Shaping a nanobody against a bacterial response regulatory domain

The surface that concerns us ran along a helix, through a loop and onto a strand, with part of another helix alongside. It belonged to our target, a bacterial response regulatory domain-containing protein, and it offered a binder a mixture of charged and nonpolar side chains.

The target had this sequence: MAAILVVDDEPEIVTLLRFVLEQDGHAVASAVHGMDALEKLGIEPPDPARALPNLIVLDIMMPVMDGYQLNMRLQSHPRTKEIPILVLTAKGQKMRDLFEMAPNVAAYVQKPFDPKMLRELISGILTSRKDKNG

The starting binder was this nanobody of 122 residues: QVQLQESGGGLVQAGGSLRLSCAASGNTSNIASMGWYRQAPGKEREFVAGINTRGSTLYADSVKGRFTISRDNAKNTVYLQMNSLKPEDTAVYYCAVRIRLGGGTIYGFDYWGQGTQVTVSS

Predicted complex (target, then binder):
């Protein structure tokens, strides 16, 4: 059970992801591009009381501010730099190379994707962020 | 486990050059990328440059055109050639490696070097 922000300008993708992720009990919010996401995260304009997601699902190809630009902003900001990013995009191996070095990117998934595989991957990212040795 | 051995730091005058090295040893089969971060006194650690196993590179804007990252795959060693150094480049420079976990696509910087001091005097 986690708060997830989906950043994608394709409403059919957002609808599918909301449906799939809410079945696992996650709370899902959405943003349609990078500037919309920065507003919802309370980064621009600043709102330090804004609740932050546990995971951001991020598409690269968006208008206004693309996912590469957004990710660079998120990794440099103290409130968001520790939030794991799952990249979900139609872009292939060359874009994966760029994100492989980004410190906050936990996974890279190419569209089209298997919804069952995506749910398992997200569960793994969220579980790996918890200390179970106790 | 991965161990990192850094070398090449020191004192240099503005406009000068240094070359940093970082050799990775131990259980290196799951390394996805290697890179350099730096931390100046009173500042947060910041990304400088990275390189993956396929040779793709990424640079912070503040060092583009002046710094070059490269890699010797046979030695699991990464290099940072730092040219046209400025006093604002003064920092402790850390080597870091990013590991793939459990055969999945989850990445993180799991191992860090001890750091090497770079001091650029005017």
């Amino acid at each position: 059970m986690a708060a997830i922000l989906v950043v994608d300008d394709e409403p059919e993708i957002v609808t599918l992801l909301r449906f799939v992720l809410e079945q696992d009990g996650h709370a899902v919010a959405s943003a349609v591009h990078g500037m919309d996401a920065l507003e919802k995260l309370g980064i621009e304009p600043p709102d330090p009381a804004r609740a932050l997601p546990n995971l951001i699902v991020l598409d690269i190809m968006m208008p206004v501010m693309d996912g590469y630009q957004l990710n660079m902003r998120l990794q440099s900001h103290p409130r968001t730099k520790e939030i794991p990013i799952l990249v979900l995009t139609a872009k292939g191996q060359k874009m994966r190379d760029l994100f492989e070095m980004a410190p906050n990117v936990a996974a890279y998934v190419q569209k089209p994707f298997d919804p069952k595989m995506l749910r398992e991957l997200i569960s793994g990212i969220l579980t790996s962020r918890k200390d179970k040795n106790g | 486990q991965v161990q990192l051995q850094e070398s090449g730091g020191g004192l240099v005058q503005a406009g000068g050059s240094l070359r940093l090295s970082c050799a990775a040893s131990g259980n290196t089969s799951n390394i996805a990328s290697m890179g350099w971060y730096r931390q100046a006194p009173g500042k947060e650690r910041e990304f400088v440059a990275g390189i993956n196993t396929r040779g793709s590179t990424l640079y912070a804007d503040s060092v583009k055109g002046r710094f070059t990252i490269s890699r010797d795959n046979a030695k699991n060693t990464v290099y940072l050639q730092m040219n046209s150094l400025k006093p604002e480049d003064t920092a402790v420079y850390y080597c870091a490696v990013r590991i793939r976990l459990g055969g999945g696509t989850i990445y993180g910087f799991d191992y860090w070097g001890q750091g090497t001091q770079v001091t650029v005097s005017s």

I number each chain sequentially, with no antibody numbering scheme. Every structure and binding outcome here was computed rather than measured. A script chose the substitutions and applied them to the best design so far, which I call the incumbent. The starting nanobody had no reliable modelled position on the target.

We began with L58M, in CDR2, and the predicted outcome was essentially no change in affinity. The binder's Met58 rested against the target's Leu98 and Met101, a reasonable nonpolar pairing that brought no clear advantage. Leu58 stayed.

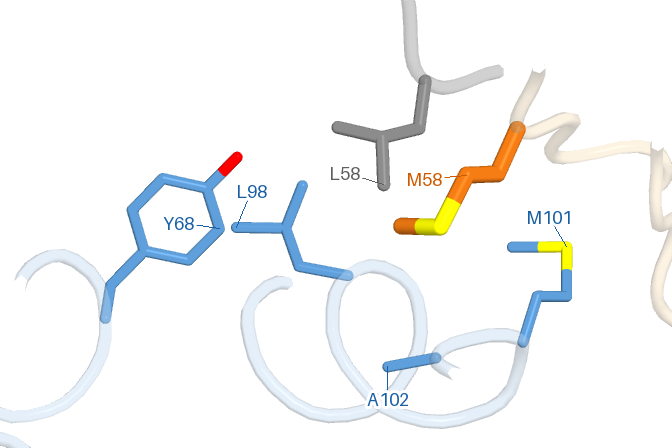
L58M near the target's Tyr68, Leu98, Met101 and Ala102, with the old side chain gray, the new one orange and target residues blue. In every panel, a dashed line is a polar contact in that particular model; a bond that most other predictions lack is treated as absent in the text.

With T28I, G103D and Y107L, predicted engagement of the target intensified greatly, and all three were carried forward. The nanobody now had a defined position. In its CDR3, Asp103 grazed the target's Gln110 and Met117, while Leu107 brushed the target's Ala106, Ala107 and Leu121. Ile28, in CDR1, made no lasting contact. Leucine may have suited that nonpolar patch better than tyrosine, but such light contacts hardly explained the gain.

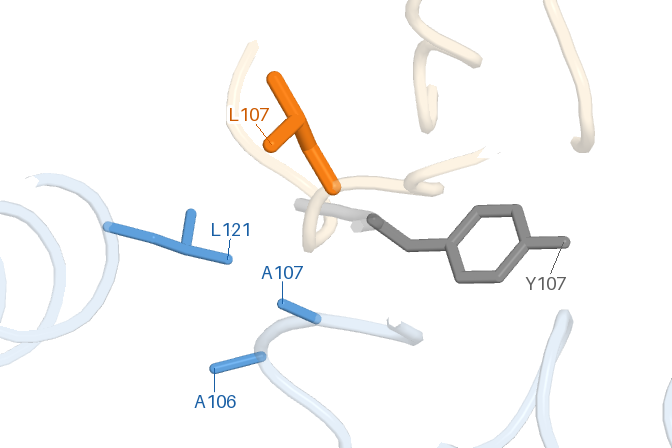
Y107L beside the target's Ala106, Ala107 and Leu121, with the old binder laid onto the new pose.

The thing to know about N52V, R100Y and I106L is that together they greatly weakened the predicted interaction. In the incumbent, Asn52 hydrogen-bonded to the target's Asp97 and Glu100, Arg100 formed a salt bridge with that same glutamate, and Ile106 paired its backbone with the target's Tyr108. The variant could not be placed reliably, perhaps because two polar partners of an acidic patch had gone at once.

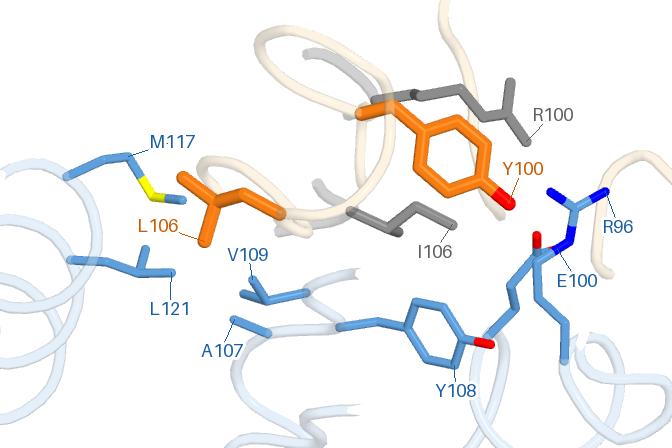
I106L and R100Y near the target's Arg96, Glu100 and Tyr108, with the variant laid onto the earlier pose.

The complex bearing R98N, D103Q and G108E was predicted to be looser than the incumbent's. The binder's Arg98 had hydrogen-bonded to the target's backbone at Glu100, Ala102 and Val105, and its Gly108 had paired backbones with the target's Ala106. Now the nanobody sat differently: its Asn98 bonded to the target's Gln23, its Gln103 skimmed the target's Lys116, Arg119 and Glu120, and its Glu108 found no steady partner.

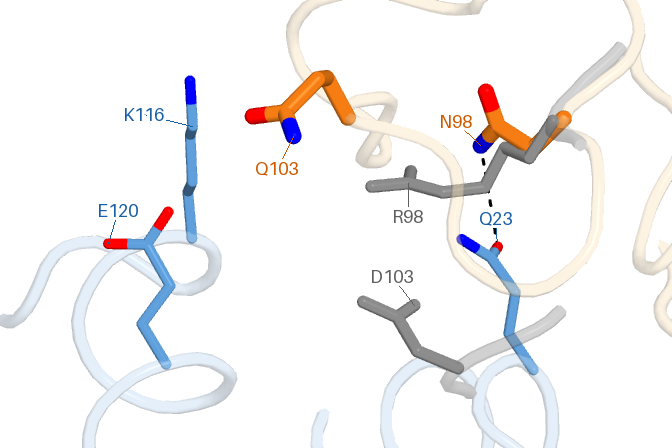
R98N and D103Q near the target's Gln23, Lys116 and Glu120, with the old binder laid onto the new pose.

Judged against the incumbent, R54G, R98K and G108L conferred greatly diminished predicted binding, with no settled pose. The binder lost Arg54, which had formed salt bridges with the target's Asp97 and Glu100. Lysine kept the charge at binder position 98, but lacked the broad guanidinium group that lets arginine bond to several backbone oxygens.

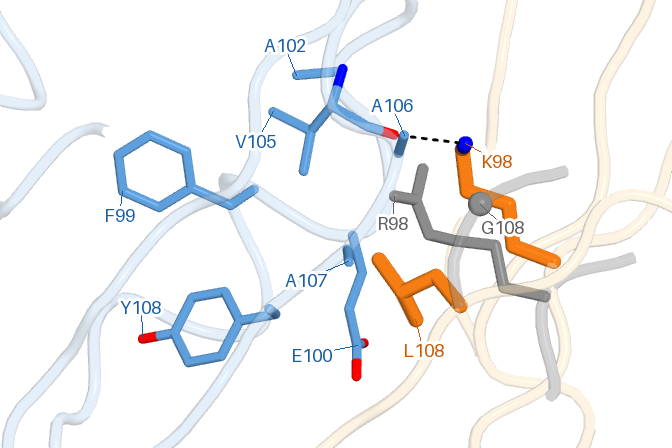
R98K and G108L near the target's Glu100, Ala102, Val105 and Ala106.

For S33A with F109Y, the predicted outcome was a gain of affinity, and this design became the incumbent. The binder's Phe109 had only skimmed the surface, whereas Tyr109 lay against the target's Met101 and Pro103 and hydrogen-bonded to the Met101 backbone. Binder position 33 gave up a bond to the target's Glu100 backbone, while the binder's Arg98 gained one to the backbone of the target's Phe99. Tyrosine's hydroxyl plausibly helped, though neither substitution was tested alone.

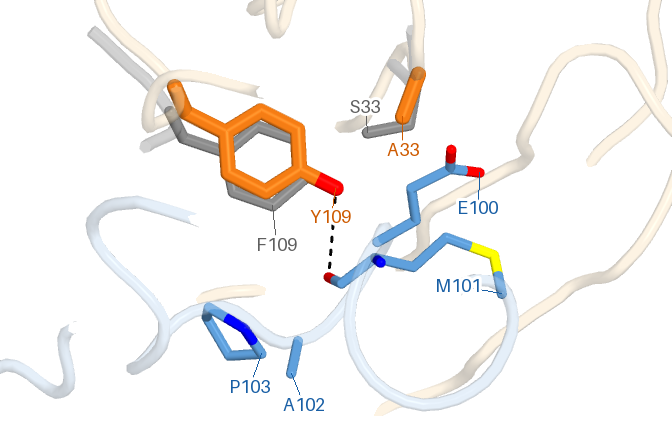
F109Y and S33A beside the target's Glu100, Met101, Ala102 and Pro103.

Modelled engagement by the R98A, L107A and G108A variant waned sharply, and no dependable pose emerged. Alanine could not reproduce the hydrogen bonds from the binder's Arg98 side chain. An added methyl at binder position 108 may also have disturbed the backbone pairing with the target's Ala106.

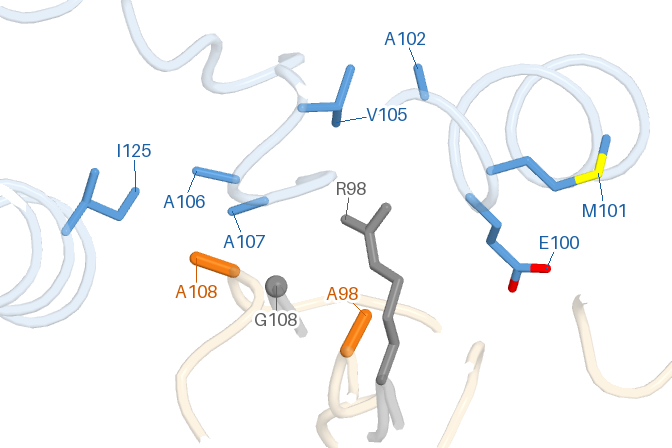
R98A and G108A near the target's Glu100, Ala102, Val105 and Ala106.

What mattered about I106R with Y109L was that it severely weakened the predicted interaction. The binder's Ile106 had lain against the target's Glu100 and paired with its Tyr108, but Arg106 instead met the target's Leu121, Gly124, Ile125 and Ser128. The binder's Leu109 lost tyrosine's contacts and merely grazed the target's Lys132. New contacts elsewhere evidently did not compensate for this shift.

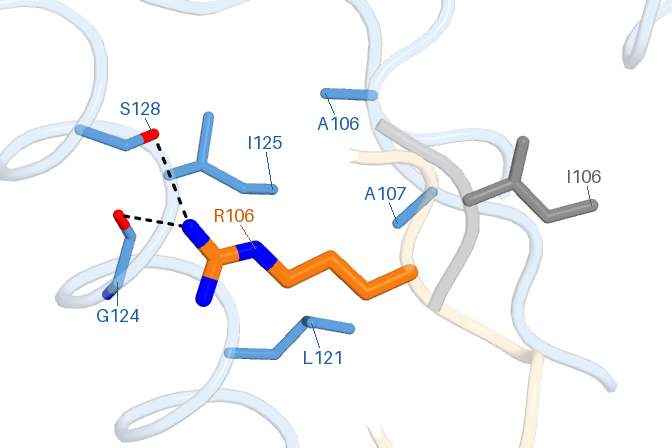
I106R near the target's Leu121, Gly124, Ile125 and Ser128, with the old binder laid onto the new pose.

With R98Y, G104S and Y109F, the complex was expected to be far looser than the incumbent's, and its geometry was uncertain. The binder's Gly104 had made only glancing contact, but its Arg98 and Tyr109 had both bonded to the target's backbone. An earlier incumbent had held its pose with Phe109, so the missing hydroxyl was probably not the whole explanation.

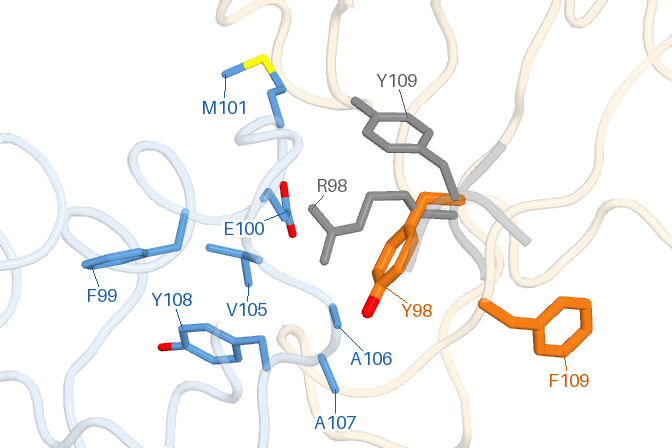
R98Y and Y109F near the target's Glu100, Met101 and Val105, with the variant laid onto the earlier pose.

Set against the incumbent, S56T, R100K and G108K gave much poorer predicted binding and no trustworthy placement. The binder's Ser56 had hydrogen-bonded to the target's Asp97, and its Arg100 had sat near the target's like-charged Arg96. Those two substitutions were conservative, so I would suspect the lysine replacing the binder's backbone-paired Gly108, although this design could not separate them.

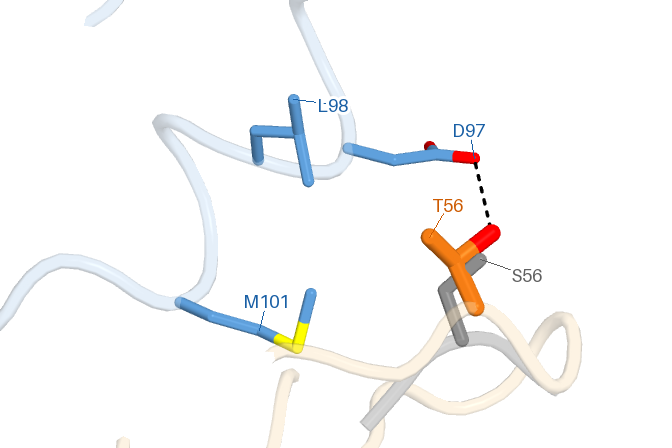
S56T beside the target's Asp97, Leu98 and Met101.

For S56G alone, the prediction was about the same affinity, and the incumbent stayed. The binder's Gly56 lost the hydrogen bond to the target's Asp97 and only brushed its Met101, while the binder's Leu58 gained contact with the target's Ala102. The serine's bond thus appeared dispensable, or easily offset.

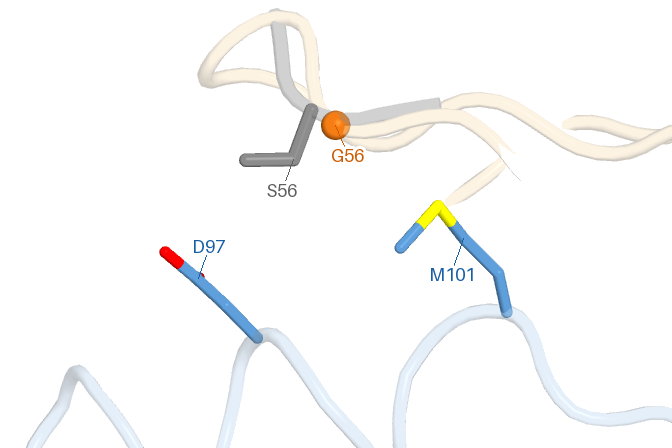
S56G beside the target's Asp97 and Met101.

Predicted engagement fell steeply with S56L, G108S and Y109V, leaving no convincing pose. Since the binder's Ser56 had seemed expendable, likelier causes were leucine's added bulk, disturbance of the binder's backbone at Gly108, or valine's inability to reach the target's Met101 and Pro103 as tyrosine had.

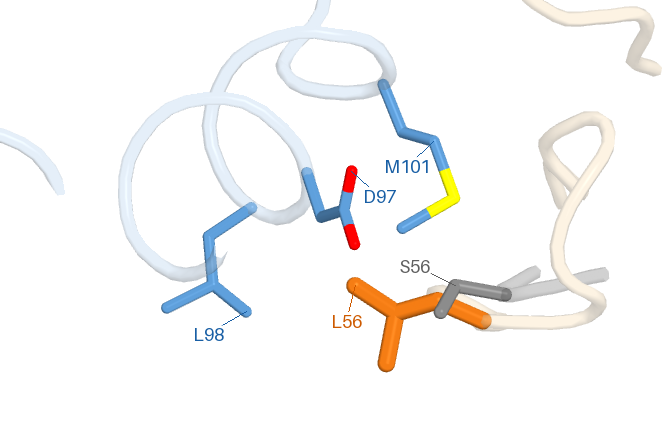
S56L beside the target's Asp97, Leu98 and Met101.

The point about N30S, G50A and D110G is that they strengthened the predicted interaction, and all three were kept. Binder positions 30 and 110 had no steady target contact before or after. The binder's Ala50, however, pressed against the target's Met101, which glycine had scarcely reached, and its Leu58 gained contact with the target's Ala102. The methyl may have filled a small gap, though indirect effects of the other substitutions remained possible.

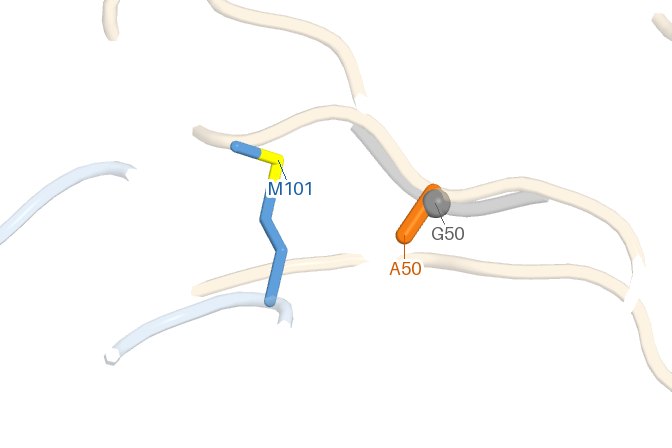
G50A beside the target's Met101.

The complex carrying A50V and N52S was predicted to be far looser than the incumbent's. Both new side chains still touched the target's Met101, but the binder's Ser52 lacked asparagine's hydrogen bonds to the target's Asp97 and Glu100, and its Tyr109 no longer lay against the methionine. Serine may have been too short, valine too bulky, or both.

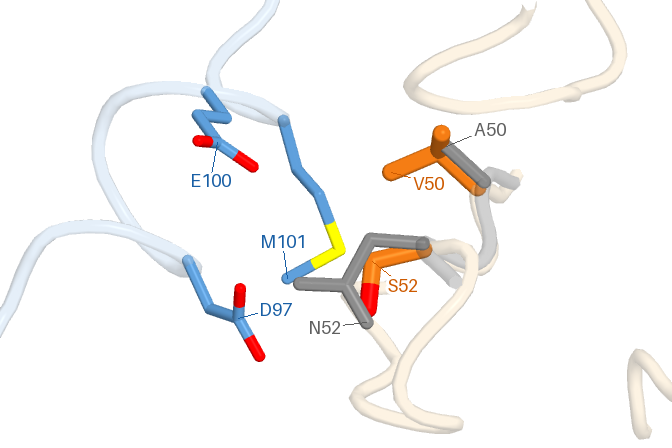
N52S and A50V near the target's Asp97, Glu100 and Met101.

Compared with the incumbent, A50K alone conferred greatly reduced binding in the prediction. The binder's Ala50 had fitted against the target's Met101, and with lysine there the nanobody had no reliable position. A long, charged side chain probably could not be accommodated in that close, nonpolar contact.

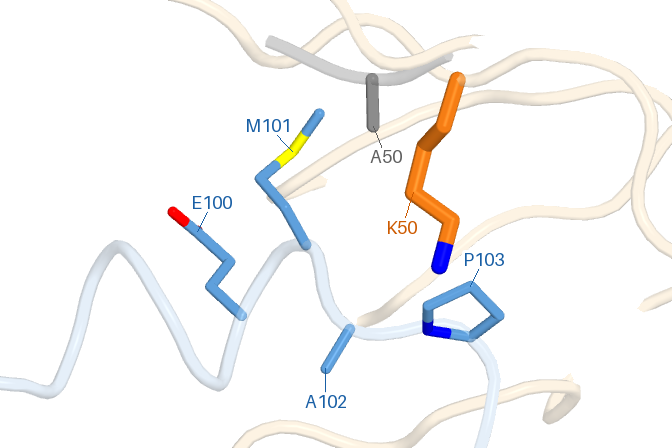
A50K near the target's Glu100, Met101, Ala102 and Pro103.

For A33V, the computed outcome was a gain of affinity, making it the new incumbent. The binder's Ala33 had only grazed the target's Glu100 and Met101, whereas Val33 nestled against both. This substitution came alone and so earned the credit. Fuller packing apparently outweighed losses elsewhere, including the bond from the binder's Arg98 to the target's Phe99 backbone.

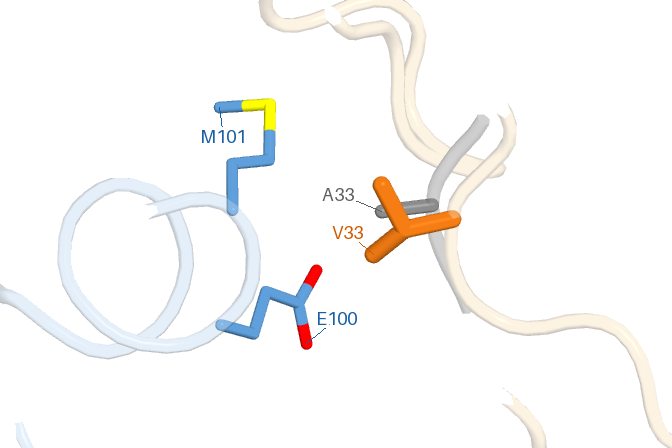
A33V beside the target's Glu100 and Met101.

With A50G and T105S, predicted engagement dropped sharply. The binder's Gly50 hardly reached the target's Met101, and its Ser105 lost threonine's light contacts with the target's Met117 and Leu121. The binder's Arg98 also stopped packing against the target's Glu100. This fitted the idea of a useful methyl at binder position 50, without isolating it.

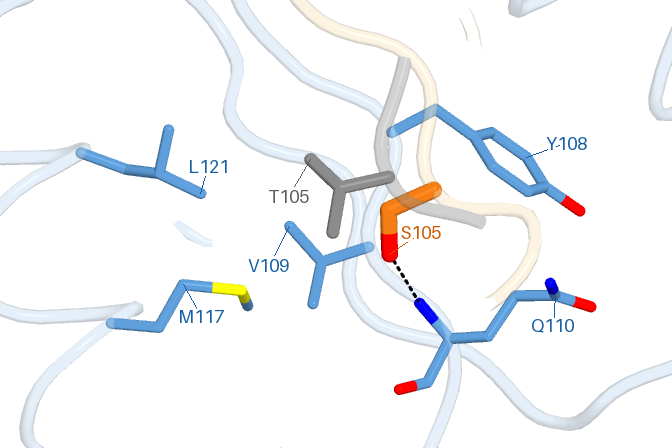
T105S near the target's Tyr108, Val109, Gln110, Met117 and Leu121.

The thing to note about T57Y with R98H is that it greatly weakened the modelled interaction. Binder position 57 only skimmed the target's Met101 either way. The binder's His98 kept a backbone bond to the target's Glu100 but not those to Ala102 and Val105, and its Tyr109 lost the bond to the target's Met101. Histidine probably lacked the reach to stand in for arginine.

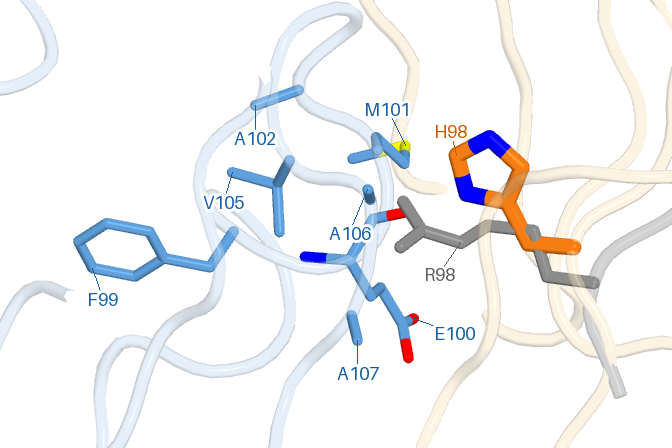
R98H near the target's Glu100, Met101, Ala102 and Val105.

The best design overall was therefore the one completed by A33V. Relative to the start it carried T28I, N30S, S33V, G50A, G103D, Y107L, F109Y and D110G, and it had far better predicted binding and a confidently modelled interface.

Its sequence was: QVQLQESGGGLVQAGGSLRLSCAASGNISSIAVMGWYRQAPGKEREFVAAINTRGSTLYADSVKGRFTISRDNAKNTVYLQMNSLKPEDTAVYYCAVRIRLGDGTILGYGYWGQGTQVTVSS

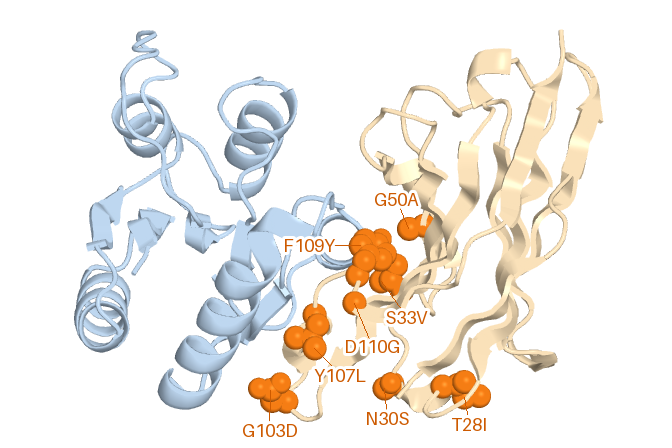
The whole final complex, with the target pale blue, the binder pale orange and side chains that differ from the start as orange spheres.

So what did this target want? Around its Met101, the predictions favored closely fitted nonpolar side chains on the binder: valine at 33 and alanine at 50, with Leu58 alongside. For the target's acidic Asp97 and Glu100, they favored hydrogen-bond donors and positive charge, supplied by the binder's Asn52, Arg54 and Arg100. For the target's exposed backbone from Glu100 to Val105, they favored the binder's Arg98 and Tyr109. The binder's Ile106 and Gly108 completed the interface by pairing backbones with the target's Tyr108 and Ala106, respectively.

On the binder, the predictions tolerated glycine at 56 and argued directly against lysine at 50. They also disfavored every design that replaced Arg98, Gly108, Asn52, Ile106 or Tyr109, or moved Ala50 to glycine or valine, although those substitutions always came with others. Above all, they favored preserving the hydrogen-bond network and adding nonpolar bulk around the target's methionine in small steps.